User: How does a nanobody grip a surface where greasy side chains lie among charged ones and strand backbone is within reach? My target is a DUF1330 domain-containing protein from Gammaproteobacteria.

Target sequence: MPYFIYRIETDKTLEQLETFPKYRDAIEKARELRAAQTAGETATVKIIFAQNPTEAERLLLTPREAPVEGDD

Starting nanobody: EVQLVESGGGLVQPGGSLRLSCAASGSTSGFLLMAWYRQAPGKGRELVAGININGNTAYADSVKGRFTISRDNAKNTLYLQMNSLRPEDTAVYYCAFKLSAALDDEGYAYWGQGTLVTVSS

Structure prediction before any mutation:
């Protein structure tokens, strides 16, 4: 099961960065990328597993609502 | 609001088995990833296993072949079957139901309170 690393902009633009067969390698790379980010950067780095990039991107683009006060 | 209750932890000898359960109450629509994490004393929380909404599963390298994640959608319950347990598996195990499909997205998840697993002679 491949682990994909994506950069995700606030406008939902996705950039596929690297793919790893092992979770530990993906986690280490994601930590490295986050440590290199500056405070003004708006993009986020995410790790996702899926069968292929098309599924990964579909899952990442699925609308989500953060748990908020008064959320029903 | 979603509440998660873990159960099934306990004391077990090396080589033994346990089955963890995580029952979710409330609305479970919109969850894209369900996962088990663990935290050993003095260490950070680490992924153990995940199952996404498409049924794909992923495992930490240290538990592959020994642990099996599964979900019962009708009961909104997540399971972790743990076989061939080792002392290094000793930890508090947490379930998470996530609104994000990303493994490391902390801001879009509900967490259980944790269940202790101790593997000792």
């Amino acid at each position: 099961m491949p682990y994909f690393i994506y950069r995700i902009e606030t406008d939902k633009t996705l950039e596929q960065l690297e793919t790893f067969p092992k979770y530990r390698d993906a986690i280490e790379k994601a930590r490295e990328l986050r440590a290199a980010q500056t405070a003004g950067e708006t993009a986020t780095v995410k790790i996702i597993f899926a069968q292929n990039p098309t599924e990964a991107e579909r899952l990442l683009l699925t609308p989500r609502e953060a748990p908020v006060e008064g959320d029903d | 609001e979603v509440q998660l209750v873990e159960s099934g932890g306990g004391l077990v000898q090396p080589g033994g088995s346990l089955r963890l359960s995580c029952a979710a109450s409330g609305s479970t629509s919109g969850f894209l990833l369900m996962a088990w994490y663990r935290q050993a004393p003095g260490k950070g929380r680490e992924l153990v296993a995940g199952i996404n909404i498409n049924g794909n599963t992923a495992y930490a390298d240290s538990v592959k072949g020994r642990f099996t994640i599964s979900r019962d959608n009708a009961k909104n319950t997540l399971y972790l079957q743990m076989n061939s347990l080792r002392p290094e598996d000793t930890a508090v195990y947490y379930c998470a139901f996530k609104l994000s499909a990303a493994l490391d997205d902390e801001g879009y998840a509900y967490w259980g309170q944790g269940t202790l697993v101790t593997v000792s002679s």

Model: It has to cover nonpolar patches while giving buried polar groups a partner. Every structure and change in binding here is computed, not confirmed by measurement. Numbering runs sequentially along each chain.

User: Take the swaps N56L, A101W and A102Q. In CDR2, Asn56 hydrogen-bonds to target Gln51 and Glu55. In CDR3, Ala101 touches target Ile48 and Leu59, and Ala102 meets Lys46.

Model: This mutant is predicted to bind far worse, with no reliable pose. Crowding or lost hydrogen bonds could be responsible.

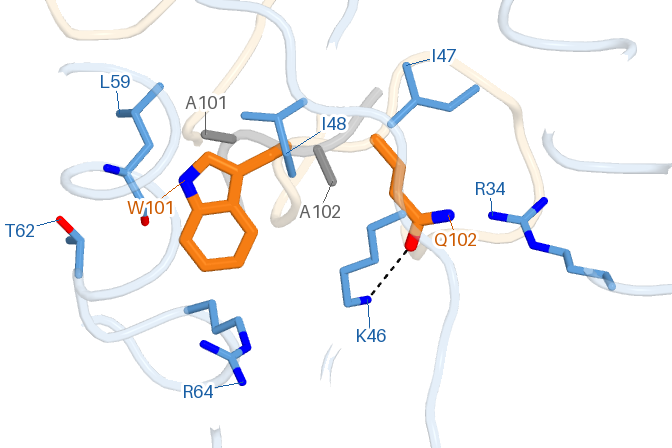
A101W and A102Q near target Lys46, Ile48 and Leu59, with old side chains gray, new ones orange and target residues blue. Each close-up shows one of several predicted models, with close polar atoms joined by dashes; the text goes by what most predictions agree on, which may be fewer bonds.

User: What about Y59R, Y108G and Y110S? Tyr59's backbone bonds to target Tyr3, while CDR3's Tyr108 and Tyr110 lie along the target's Arg64–Pro67 loop.

Model: They are predicted to diminish binding. The pose is uncertain, leaving the cause open.

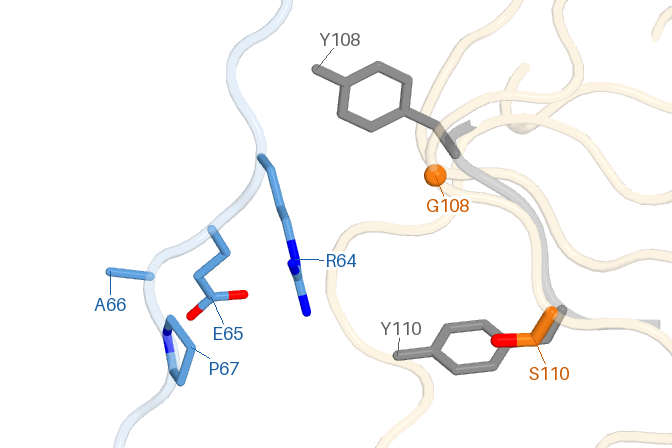
Y108G and Y110S beside target Arg64 through Pro67.

User: And Y108S alone, removing the ring that rests on target Arg64, Glu65 and Ala66?

Model: Predicted binding is about unchanged, so the baseline stays. Serine makes no steady contact, while binder Leu99 picks up target Arg64. The ring seems dispensable.

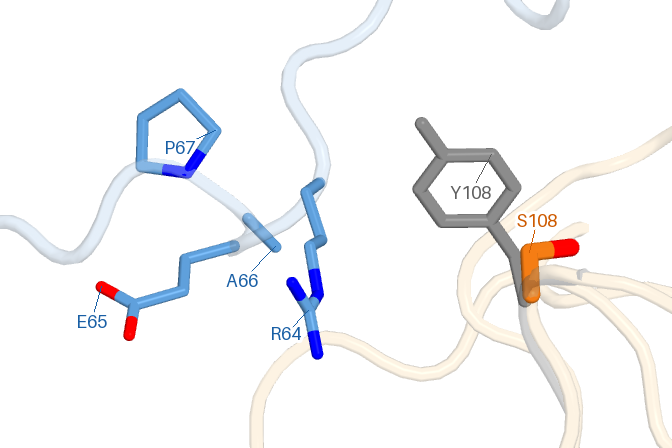
Y108S beside target Arg64, Glu65 and Ala66.

User: Suppose we make T57M, D104R and Y110L. Thr57 grazes target Met1 and Phe49, Asp104 salt-bridges target Arg34, and Tyr110 touches target Pro67.

Model: The modelled interface deteriorates sharply, with no dependable pose. Repulsion from target Arg34 is plausible, though that swap is not isolated.

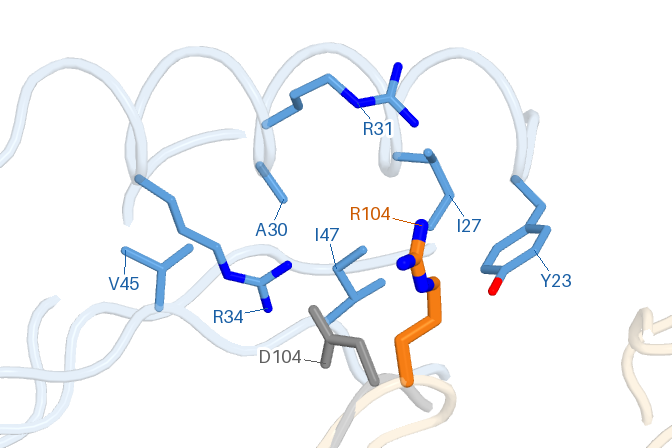
D104R near target Arg31, Arg34 and Ile47.

User: How does N56R fare? Besides its hydrogen bonds, Asn56 packs against target Met1 and Phe49.

Model: It is a poorer predicted binder, without a settled pose. Arginine may be too long to reproduce the small amide's bonds.

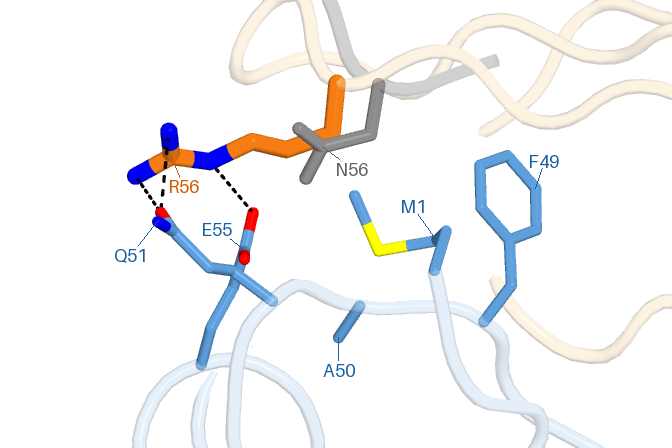
N56R among target Met1, Phe49, Gln51 and Glu55.

User: Consider D104N. The aspartate pairs with target Arg34 and bonds to the backbone of target Ile47.

Model: This is predicted to boost binding and becomes the baseline. The salt bridge goes, but Asn104 bonds to the backbone of both target Val45 and Ile47. An amide can donate as well as accept hydrogen bonds, which probably suits this strand better.

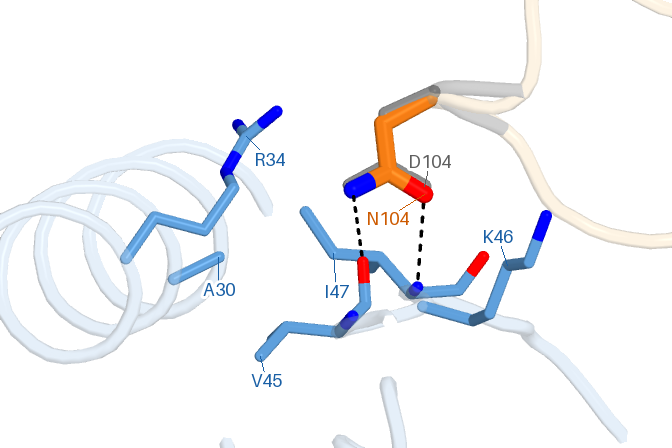
D104N beside target Arg34, Val45 and Ile47.

User: Now G30S, M34T and N104L, replacing that backbone-bonding amide. In CDR1, Gly30 skims target Glu65 and Met34 has no steady contact.

Model: The mutant is a much poorer predicted binder. Leu104 packs on target Ile27 and Ile47 but loses the hydrogen bonds, a likely cost. Neither new CDR1 residue engages the target.

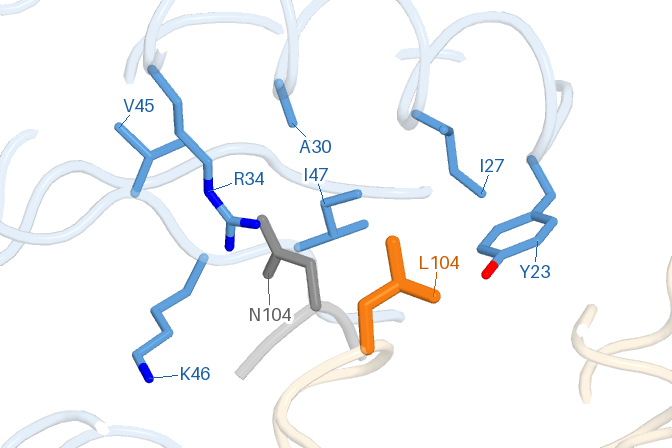
N104L near target Ile27, Val45 and Ile47.

User: What of S29N, A58V and L99R? Ser29 brushes target Glu65, Ala58 sits on target Tyr3 and Phe49, and Leu99 touches target Arg64.

Model: The modelled interface improves, and all three carry forward. Val58 also reaches target Met1, Arg99 salt-bridges target Glu65, and Asn29 still only brushes it. Binder Asn52 gains a bond to the target's Phe49 backbone. Fuller packing and charge pairing may both contribute.

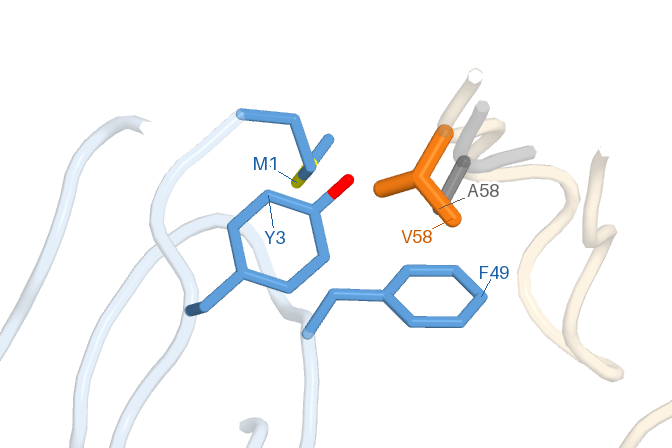
A58V against target Met1, Tyr3 and Phe49.

User: Try A101P, where alanine touches target Ile48 and Leu59.

Model: It is predicted to bind worse. Proline adds target Leu60, but binder Asn56 loses its bond to target Gln51 and binder Asn54 its packing on target Glu55. In this background, the rigid ring may shift CDR2's seating.

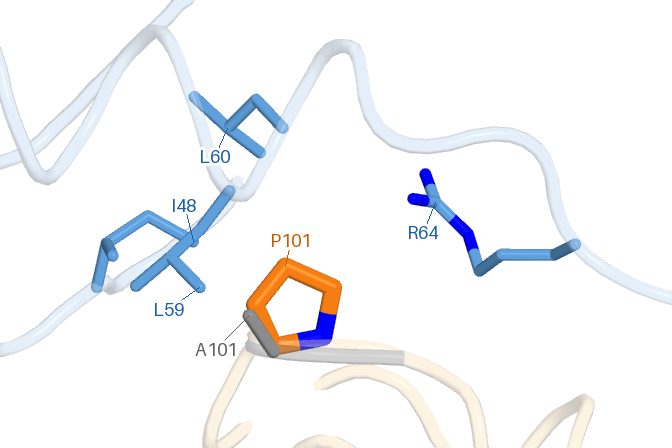
A101P beside target Ile48, Leu59 and Leu60.

User: And Y108F, A109H and Y110D? Tyr108 now lies on target Arg64 and Pro67, Ala109 has no steady partner, and Tyr110 grazes target Glu69.

Model: The modelled interface deteriorates. None of the new residues holds a contact, and binder Asp105 loses its salt bridge to target Arg64, which may contribute.

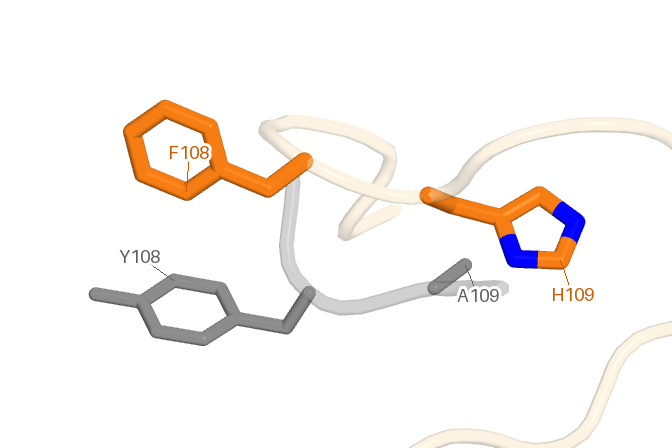
Y108F and A109H, with the old binder laid onto the new pose and no target residue close enough to draw.

User: What does D105S do? That CDR3 aspartate salt-bridges target Lys46 and Arg64.

Model: It is predicted to diminish binding greatly, and no reliable pose emerges. This lone swap suggests the negative charge is an anchor that a hydroxyl cannot replace.

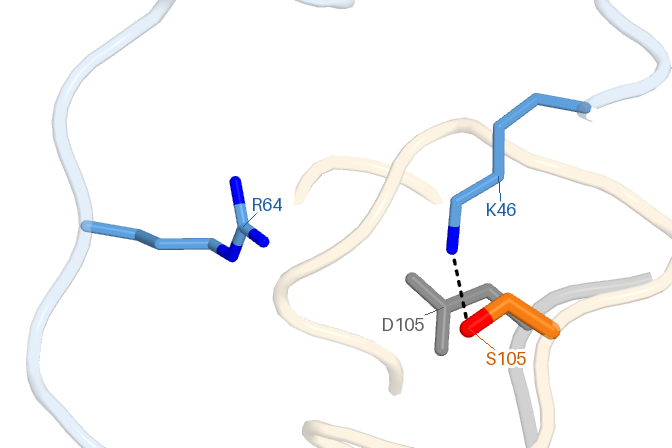
D105S near target Lys46 and Arg64.

User: Take N54Y, N56R and S100Q. Both asparagines bond to target Glu55, and Ser100 skims target Arg64.

Model: The mutant is predicted to bind much worse, its pose unresolved. N56R is already unfavorable alone, and replacing the neighboring amide may compound that.

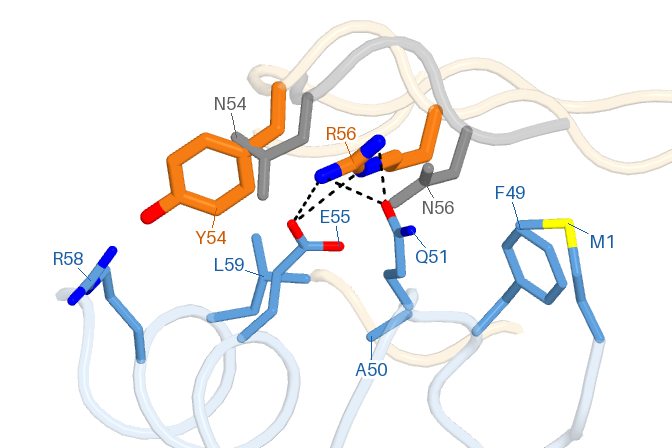
N56R and N54Y near target Phe49, Gln51 and Glu55.

User: How about L103Q, Y108L and Y110R? Leu103 nestles among target Tyr3, Tyr23 and Phe49, pairing backbones with target Ile47. The two binder tyrosines lie by the target's Arg64–Glu69 loop.

Model: This is a far poorer predicted binder, with no trustworthy pose. I suspect the polar glutamine among aromatic rings, but cannot separate the swaps.

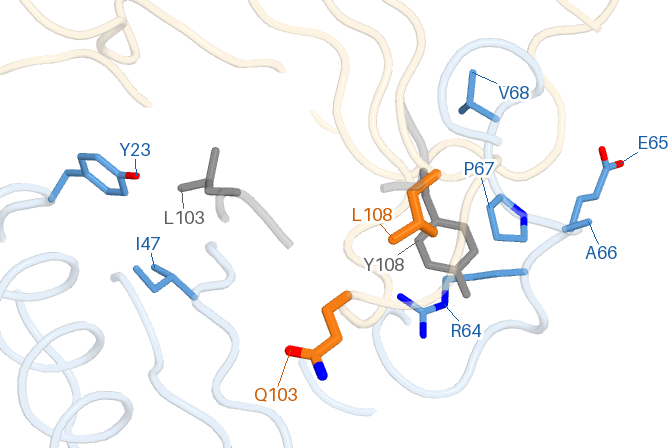
L103Q and Y108L near target Tyr23, Ile47 and Arg64, with the mutant laid onto the baseline's pose.

User: What happens with R99K, S100T and N104R? Arg99 pairs with target Glu65, Ser100 grazes target Arg64, and Asn104 bonds to the target strand.

Model: The modelled interface deteriorates badly, and the placement is uncertain. Arg104 may be a poor fit near the target's positive Arg34 and Lys46.

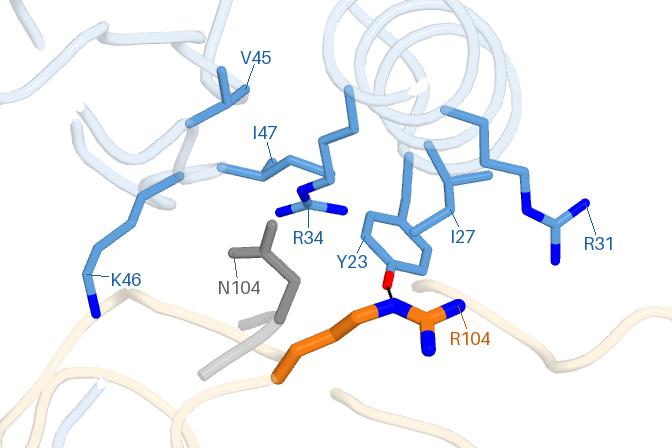
N104R near target Arg34, Val45, Lys46 and Ile47.

User: And S100A, G107K and Y110K? Ser100 and Tyr110 only skim target Arg64 and Glu69, and Gly107 has no steady contact.

Model: They are predicted to diminish binding severely. Ala100 still skims target Arg64, Lys107 brushes target Val68, and Lys110 finds no partner. These contacts do not explain the drop.

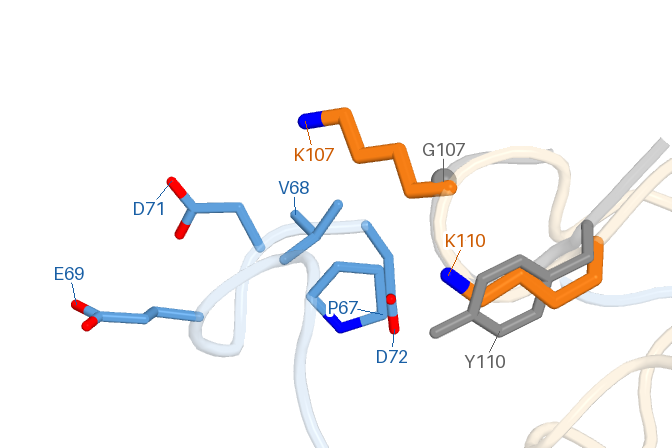
G107K and Y110K near target Pro67, Val68 and Glu69.

User: Consider S27I, A101P and Y108S. CDR1's Ser27 has no steady contact, Ala101 touches target Ile48 and Leu59, and Tyr108 rests on target Arg64 and Pro67.

Model: The mutant is predicted to bind better and becomes the baseline. Ile27 packs on target Pro67 and Glu69, Pro101 adds target Leu60, and Ser108 has no steady contact. Proline is unfavorable alone and Y108S neutral on an earlier baseline, so the gain may come from isoleucine or from the combination.

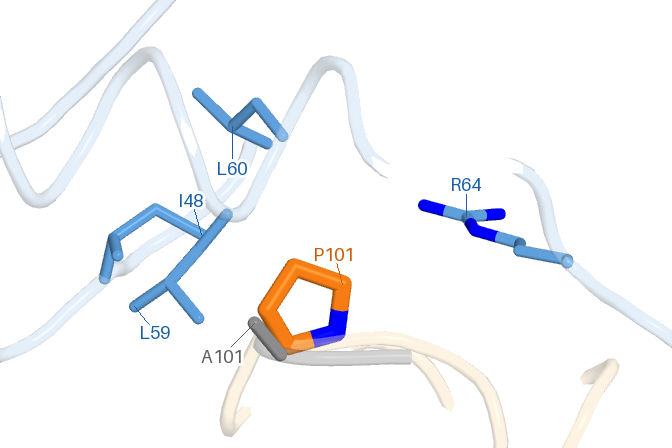
A101P against target Ile48, Leu59 and Leu60.

User: What about N56V? Asn56 still covers target Met1 and Phe49 and bonds to Gln51 and Glu55.

Model: It is a poorer predicted binder, so the baseline stays. Valine packs on target Ala50 and Gln51 instead. Binder Asn52 picks up a bond to target Glu55, apparently too little to replace the lost amide.

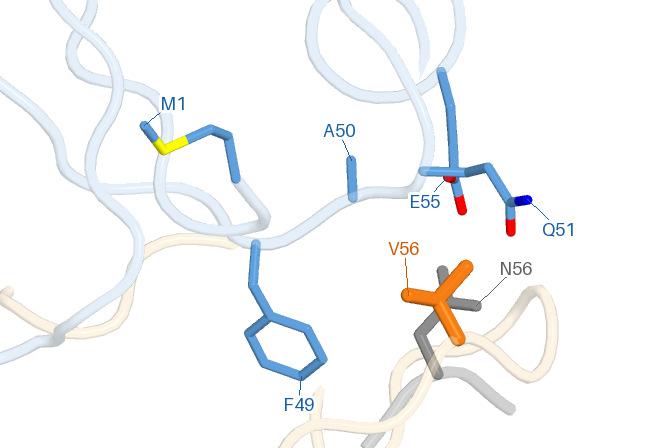
N56V near target Ala50, Gln51 and Glu55.

User: Which design is best overall?

Model: The baseline carrying S27I, S29N, A58V, L99R, A101P, D104N and Y108S. It is predicted to bind far better than the start, with moderate confidence in its interface.

Final sequence: EVQLVESGGGLVQPGGSLRLSCAASGITNGFLLMAWYRQAPGKGRELVAGININGNTVYADSVKGRFTISRDNAKNTLYLQMNSLRPEDTAVYYCAFKRSPALNDEGSAYWGQGTLVTVSS

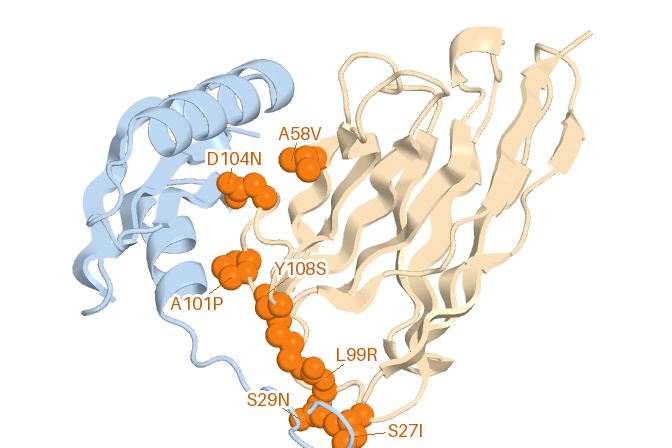
The whole final complex, with the target pale blue, the binder pale orange and side chains changed from the start as orange spheres.

User: So what does this target want from a binder?

Model: The predictions favor a CDR3 laid along the target's Val45–Phe49 strand, with a neutral amide at binder position 104 for backbone hydrogen bonds and an acid at 105 for target Lys46. In CDR2, they favor asparagine at 56, bonding to target Gln51 and Glu55. Single swaps support all three.

From grouped swaps, they more tentatively favor nonpolar side chains: Leu103 and Val58 against the target's aromatic rings, and Ile27 on target Pro67. Binder Pro101 appears acceptable only in combination, and Tyr108 looks expendable. Arg99 arrives with a gain, but its salt bridge is absent from the final model.

The predictions disfavor removing the charge at binder position 105, placing arginine or valine at 56 and, less certainly, putting arginine or leucine at 104 or a polar side chain at 103.